The site on this target, a DUF2251 domain-containing protein from Pseudomonadota, poses a mixed chemical problem. Aromatic and aliphatic side chains lie among many acidic ones, so a binder must cover greasy patches without stranding charges away from water. The candidate is a helical minibinder of 72 residues.

Target sequence: MNEIFESAVRSAGDLAGVFEYDGETGYFYLYEVDADSGDKIADVIWIFSGQPDFSQSDVSVRWDSSQRTVGLLIGTVLWAAFDPGSKQKFGGDYRSDGAPNIPNEVICQFTHRQ

Starting binder sequence: NLEAELKVLEDLREDFIRRFEKRLERVRRAVEESGSPEDAERLERLEKVYDRMVKMPDEKIEDVKEEIAAQQ

Here is the predicted structure of the unmutated complex.
Amino acid sequence: MNEIFESAVRSAGDLAGVFEYDGETGYFYLYEVDADSGDKIADVIWIFSGQPDFSQSDVSVRWDSSQRTVGLLIGTVLWAAFDPGSKQKFGGDYRSDGAPNIPNEVICQFTHRQ
Amino acid sequence: NLEAELKVLEDLREDFIRRFEKRLERVRRAVEESGSPEDAERLERLEKVYDRMVKMPDEKIEDVKEEIAAQQ
């Protein structure tokens, strides 16, 4: 059993970040709650394929303190993010021996315990 | 807001079911066309994954319902 599901709804209730790993592929989605009909998935970031070196308990999905950016964290490291207001997305391509390709200004938005 | 979160989780569950059933249908057609033992094994694994994945939003939904009840 290595499937993973994590989500975080923005405080306004209008958007959610969702990570799904189905045993083969992990994707991070931006989900649009208020879409009237049709496709509620607004965007997607491929994270990895195959077997991860992490588990459900290592994964979190969080909105930053300003509720502007939603991120996927593996351990304590931000690996993907959406900024819906600017329609930008960052990161993906998880590697156990690598570092995420995310600008420092985005990473700083997810500083804990401030 | 917990009630908004519950509503979103329920919508995500329905959306996941729809998306994964479409994926299973595509794989079933591939098995019919190829007849490959490898494709048939993949289909069997995906069907088992589907059964487990459908239940994962339920765990979060139950956690949120418990938290709502605790605020009473």

All structures and outcomes here are computed predictions, not measurements. Every replacement is in the binder, and each variant is made from and compared with the reference, the best design so far. The first reference is the starting design, which the modelling cannot place reliably on the target.

## Variant 1

Problem: Leu9 in helix 1 and Arg52 in helix 2 have no known partners yet. What do p.Leu9Tyr and p.Arg52Tyr do?

Solution: The variant ranks worse and is set aside. It still has no dependable placement, so contacts cannot explain the result.

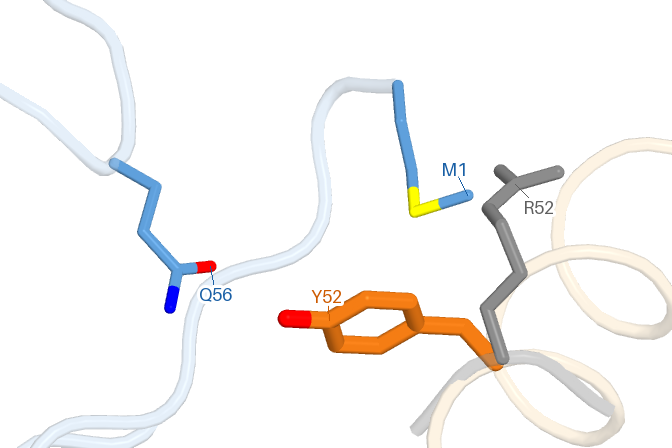
p.Arg52Tyr with target Met1 and Gln56, the old binder laid onto the new pose (old side chain gray, new orange, target residues blue). The close-ups each come from a single predicted structure, whose polar contacts are dashed; the text counts only contacts that most of the models share.

## Variant 2

Problem: Met56 and Pro57, in helix 2, also lack defined contacts. How does the binder fare with p.Met56Lys and p.Pro57Val?

Solution: Predicted binding is improved, and this becomes the reference. A credible pose emerges: Lys56 lies against target Glu3 and Phe5 and hydrogen-bonds to target Gln56, while Val57 rests on Phe5. Removing proline may steady the helix, though neither replacement can be credited alone.

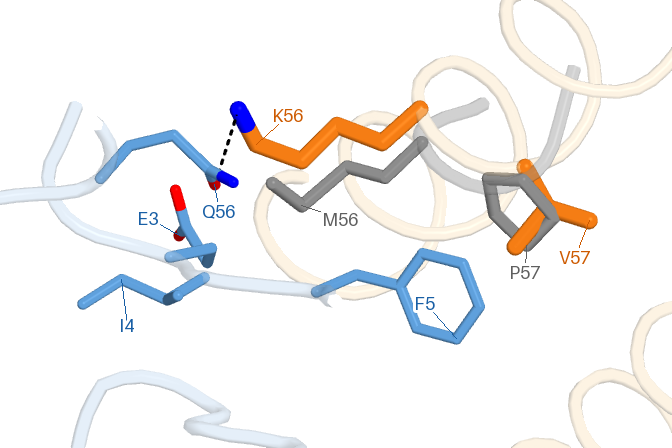
p.Met56Lys and p.Pro57Val with target Glu3, Ile4, Phe5 and Gln56.

## Variant 3

Problem: Arg42 in helix 2 forms a salt bridge with target Glu24. What follows from reversing its charge with p.Arg42Glu?

Solution: The variant is predicted to bind better and is carried forward. Glu42 sits near the like charge of Glu24, but binder Arg45 takes up the bridge. Binder Asp15 and Arg19 gain target Tyr31 and Ile41 respectively, while binder Leu9 and Phe16 leave target Phe5. This rearrangement probably outweighs the repulsion.

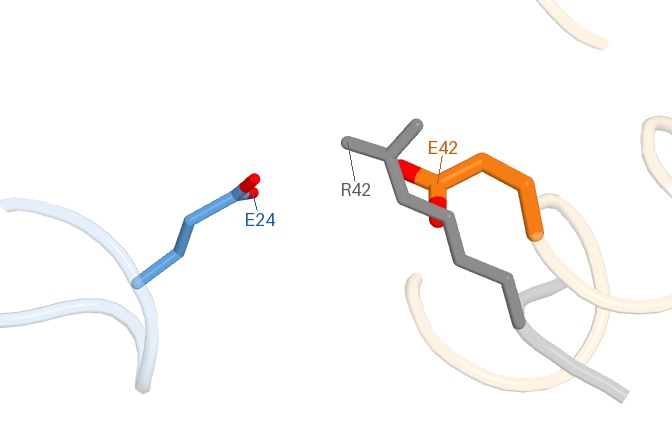
p.Arg42Glu with target Glu24.

## Variant 4

Problem: Lys56 now touches target Glu3 and hydrogen-bonds to its backbone. What is the effect of p.Lys56Leu?

Solution: This is a predicted gain, and the new reference. Leu56 gives up the hydrogen bond but nestles against target Glu3, Ile4 and Phe5. A nonpolar side chain probably covers this largely greasy patch without the cost of burying a charge.

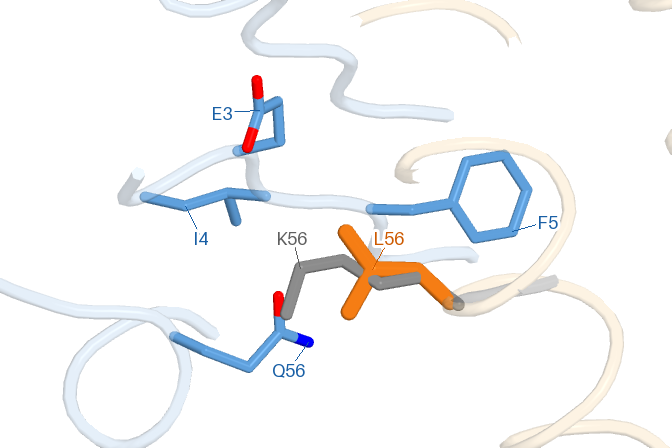
p.Lys56Leu with target Glu3, Ile4, Phe5 and Gln56.

## Variant 5

Problem: In helix 1, Ala4 has no lasting partner, while Asp11 leans on and hydrogen-bonds to target Tyr31 and pairs with target Lys40. What comes of p.Ala4Ile and p.Asp11Leu?

Solution: The variant is a better predicted binder and becomes the reference. Ile4 reaches target Val9, Leu11 stays against Tyr31 without the polar bonds, and binder Lys60 gains target Glu6. Added nonpolar contact may explain the result, but the two contributions cannot be separated.

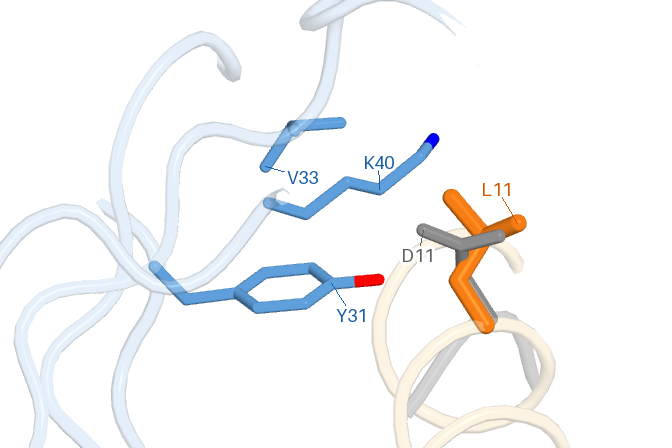
p.Asp11Leu with target Tyr31, Val33 and Lys40.

## Variant 6

Problem: In helix 2, Lys48 holds no contact and Met53 lies against target Glu3 and Glu20. How do p.Lys48Gln and p.Met53Leu compare?

Solution: Predicted binding is reduced, so the reference stands. Gln48 also touches nothing consistently, while Leu53 keeps Glu3 and trades Glu20 for target Asp22. Position 53 is the likelier cause, since it meets the target.

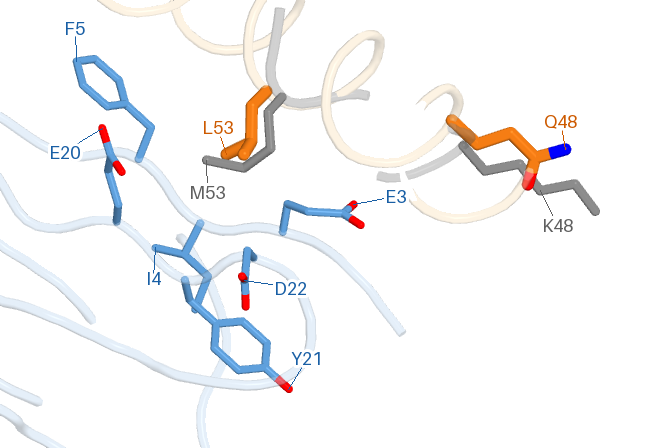
p.Met53Leu and p.Lys48Gln with target Glu3, Phe5, Glu20 and Asp22.

## Variant 7

Problem: Glu5 in helix 1 grazes target Val9, and Met53 touches target Glu3 and Glu20. What happens with p.Glu5Thr and p.Met53Leu?

Solution: The variant ranks far worse and is dropped. Thr5 still only brushes Val9, and Leu53 again moves toward target Asp22. Binder Ile4, Leu12 and Arg19 lose target Val9, Phe5 and Tyr29 respectively. Threonine, a weaker helix former, may help unsettle helix 1.

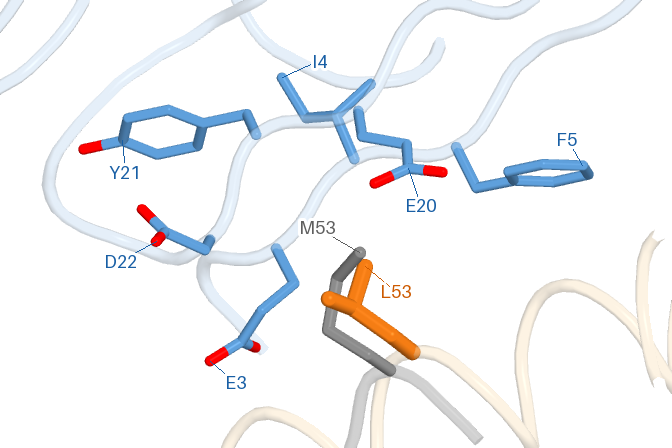
p.Met53Leu with target Glu3, Phe5, Glu20 and Asp22.

## Variant 8

Problem: With Met53 resting on target Glu3 and Glu20, what does p.Met53Leu do alone?

Solution: It gives a poorer predicted binder and is not kept. Leu53 meets target Glu3 and Asp22, and binder Asp15 gains a hydrogen bond to target Tyr31. Flexible, unbranched methionine probably fits among these acidic side chains better than leucine. This replacement could account for the result of variant 6.

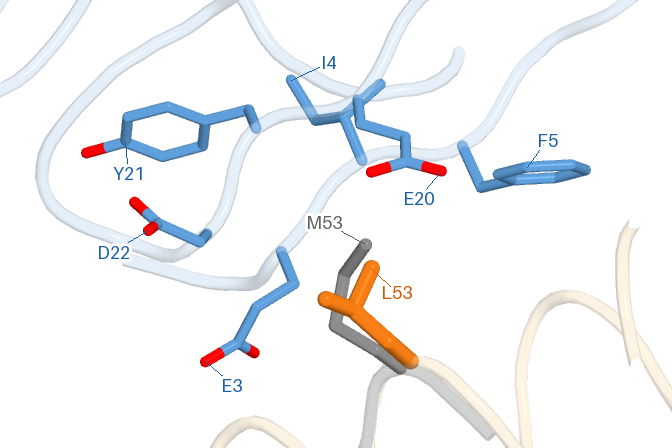
p.Met53Leu with target Glu3, Phe5, Glu20 and Asp22.

## Variant 9

Problem: Asn1, in the loop before helix 1, has no regular partner, while Met53 contacts target Glu3 and Glu20. What results from p.Asn1Ser with p.Met53Leu?

Solution: A large predicted loss leaves the reference in place. Ser1 stays free, and Leu53 touches target Glu3, Glu20 and Asp22, so keeping Glu20 does not rescue leucine. Binder Ile4, Arg23 and Val49 lose target Val9, Asp22 and Glu3 respectively. The contacts do not show how serine would deepen the loss.

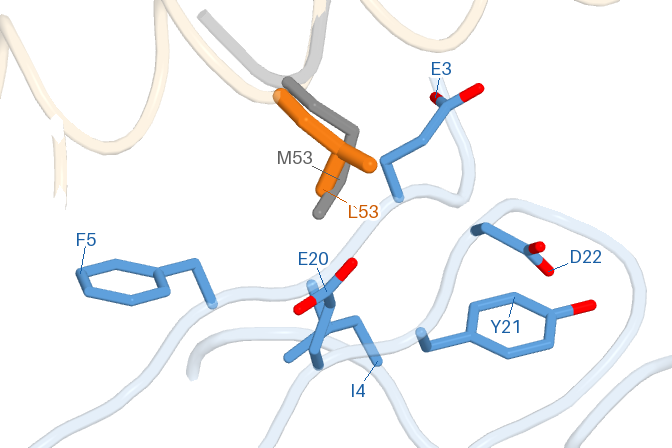
p.Met53Leu with target Glu3, Phe5, Glu20 and Asp22.

## Variant 10

Problem: Val49 in helix 2 sits against target Glu3 and Asp22. How does p.Val49Ser fare?

Solution: Predicted binding is essentially unchanged, and valine stays. Ser49 keeps Glu3 and hydrogen-bonds to the Asp22 backbone, which may offset the reduced packing. Binder Arg19 loses its hydrogen bond to target Tyr29 with no evident net cost.

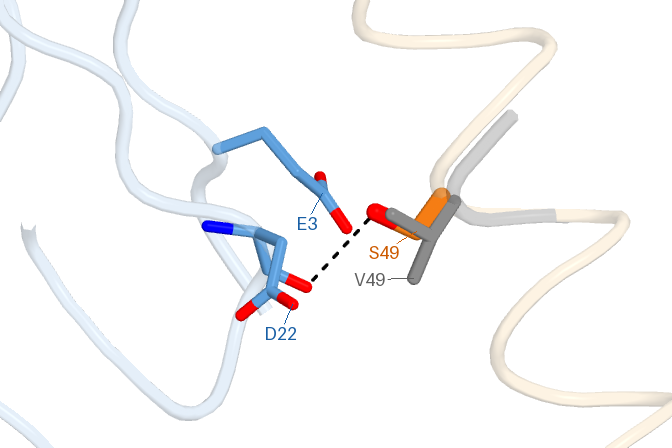
p.Val49Ser with target Glu3 and Asp22.

## Variant 11

Problem: Glu44 in helix 2 has no stable contact, while Val49 touches target Glu3 and Asp22. What do p.Glu44Ala and p.Val49Ser do together?

Solution: The variant ranks about level and is not adopted. Ser49 repeats its bond to the Asp22 backbone, and binder Arg45 gains a salt bridge to Asp22. Ala44 remains unengaged, which probably explains why it matters little.

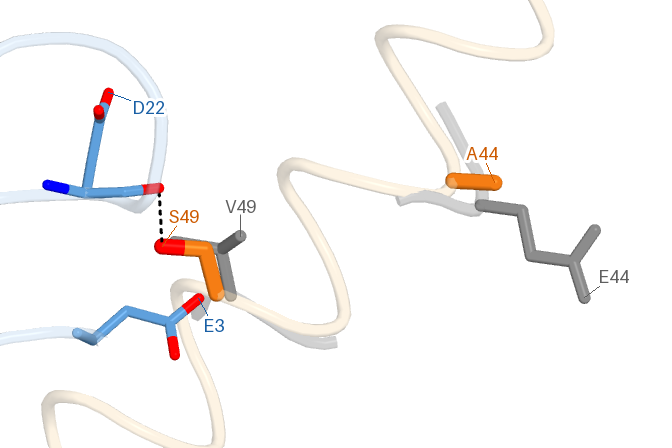
p.Val49Ser and p.Glu44Ala with target Glu3 and Asp22.

## Variant 12

Problem: Glu59 in helix 2 makes no sustained target contact. What is the effect of removing its charge with p.Glu59Gln?

Solution: Predicted binding holds steady, as does the reference. Gln59 finds no partner either, so this charge seems too remote to matter.

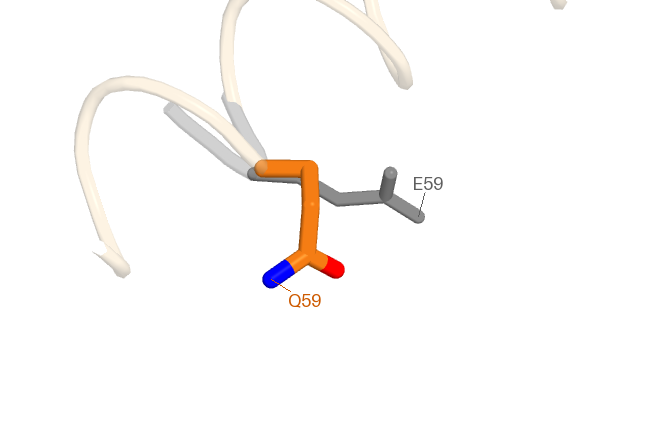
p.Glu59Gln, with no target residue close enough to draw.

## Variant 13

Problem: In helix 1, Leu9 skims target Phe5 and Ser7, and Asp15 rests on target Tyr31. What follows from p.Leu9Tyr and p.Asp15Glu?

Solution: The variant is predicted to bind much worse and is discarded. Tyr9 hydrogen-bonds to Ser7, and Glu15 touches Tyr31 and target Lys40. However, binder Ile4 loses target Val9 and binder Leu12 loses Phe5. The bulky tyrosine may displace helix 1, though either replacement could contribute.

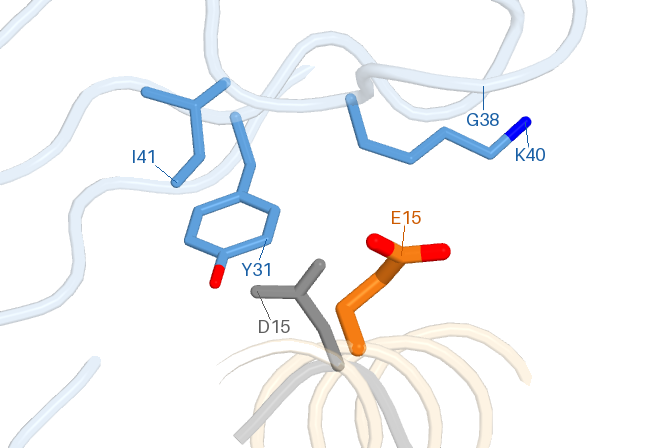
p.Asp15Glu with target Tyr31, Gly38, Lys40 and Ile41.

## Variant 14

Problem: Asp63 in helix 2 has no persistent partner on the target. How does p.Asp63Asn compare?

Solution: It ranks about the same, so aspartate remains. Asn63 is equally uninvolved, suggesting that this position lies outside the interface.

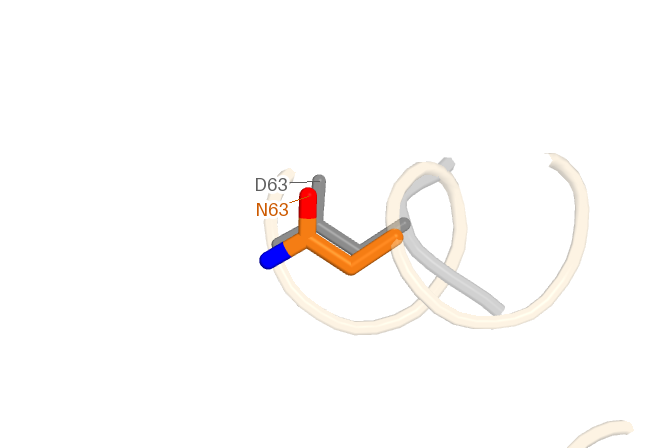
p.Asp63Asn, with no target residue close enough to draw.

## Variant 15

Problem: Asp15 lies against target Tyr31. What does p.Asp15Glu do by itself?

Solution: There is no clear predicted gain or loss, and the reference stays. The longer Glu15 keeps Tyr31 and reaches target Lys40, while binder Arg19 moves its hydrogen bond from target Tyr29 to Tyr31. Either acid seems to fit, which points to Tyr9, alone or in combination, as the trouble in variant 13.

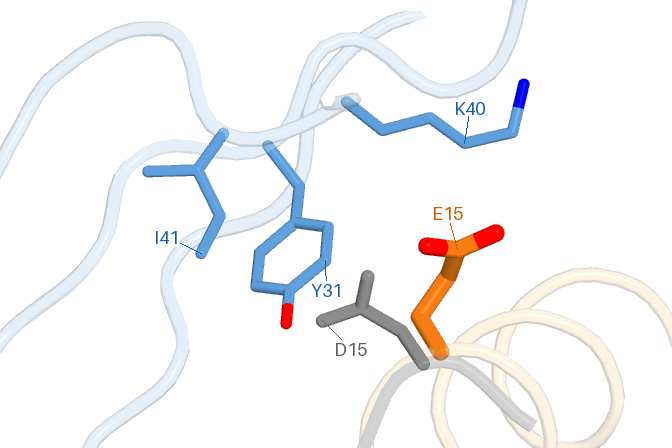
p.Asp15Glu with target Tyr31, Lys40 and Ile41.

## Variant 16

Problem: Val57 touches target Phe5. What comes of shortening it with p.Val57Ala?

Solution: Predicted binding is about unchanged, and valine is retained. Ala57 still meets Phe5, which binder Leu9 now contacts too, while binder Lys60 stops packing against target Glu6. A methyl group appears sufficient here.

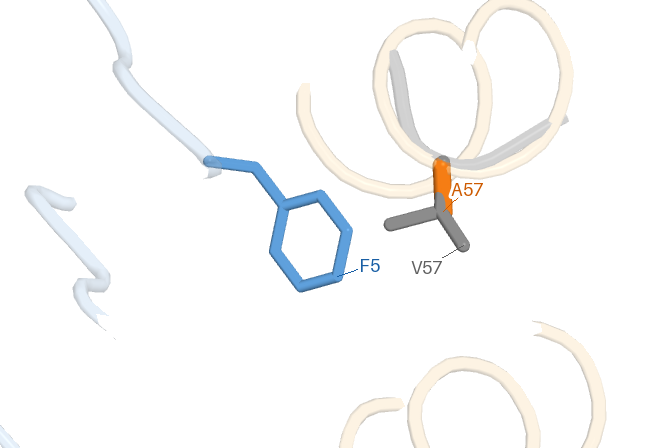
p.Val57Ala with target Phe5.

## Variant 17

Problem: Glu42 sits near the like charge of target Glu24, while Arg52 lies against target Met1 and Glu3 and forms a salt bridge with Glu3. What do p.Glu42Gln and p.Arg52Val do?

Solution: The variant is a poorer predicted binder and is not carried forward. Gln42 only grazes Glu24, and Val52 keeps both neighbours but cannot form the bridge. Losing that charge pair is a plausible cause, although neither replacement is tested alone.

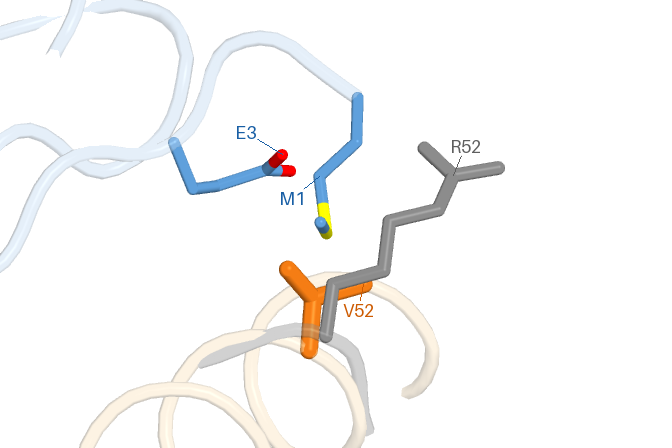
p.Arg52Val with target Met1 and Glu3.

## Variant 18

Problem: Leu11 rests on target Tyr31. How does p.Leu11His fare?

Solution: The variant ranks about even, and leucine stays. His11 also lies against Tyr31 and adds a hydrogen bond to it involving the backbone. The position apparently accepts a polar ring as readily as an aliphatic chain.

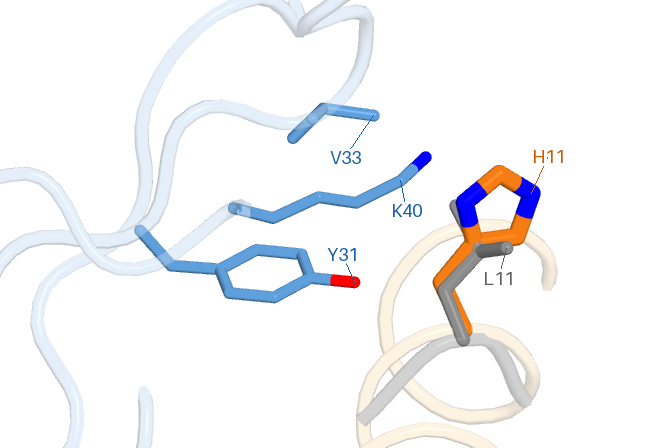
p.Leu11His with target Tyr31, Val33 and Lys40.

## What the target asks of a binder

The best design overall is variant 5, which ranks far better than the start and has a confidently predicted interface. Relative to the start, it carries p.Ala4Ile, p.Asp11Leu, p.Arg42Glu, p.Met56Leu and p.Pro57Val.

Final binder sequence: NLEIELKVLELLREDFIRRFEKRLERVRRAVEESGSPEDAEELERLEKVYDRMVKLVDEKIEDVKEEIAAQQ

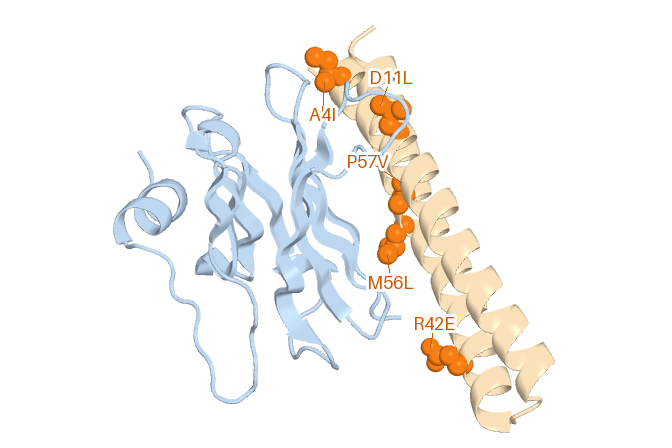
The whole final complex, with the target pale blue, the binder pale orange and side chains that differ from the start as orange spheres.

The predictions favor nonpolar cover on the target's strands. From helix 1, Ile4 and Val8 meet target Val9, and Leu12 spans target Phe5, Val18 and Tyr31. Beside Tyr31, binder position 11 accepts leucine or histidine, and position 15 either acid. From helix 2, the favored residues are leucine at 56 against target Ile4 and Phe5, valine or alanine at 57, methionine at 53, and valine or serine at 49.

Around this core, the modelled binder answers target acids with basic side chains: Lys7 to Asp34, Arg19 to Glu20, Arg23 to Asp22 and Glu24, Arg45 to Glu24, Arg52 to Glu3, and Lys60 to Glu6. Most of these pairs are not tested directly, and binder position 42 is an exception, where glutamate ranks better than arginine.

The predictions argue against leucine at binder position 53 and lysine at 56. Less firmly, they disfavor tyrosine at 9, proline at 57 and giving up Arg52. They also favor leaving the start of helix 1 undisturbed, since every large predicted loss includes the separation of binder Ile4 from target Val9.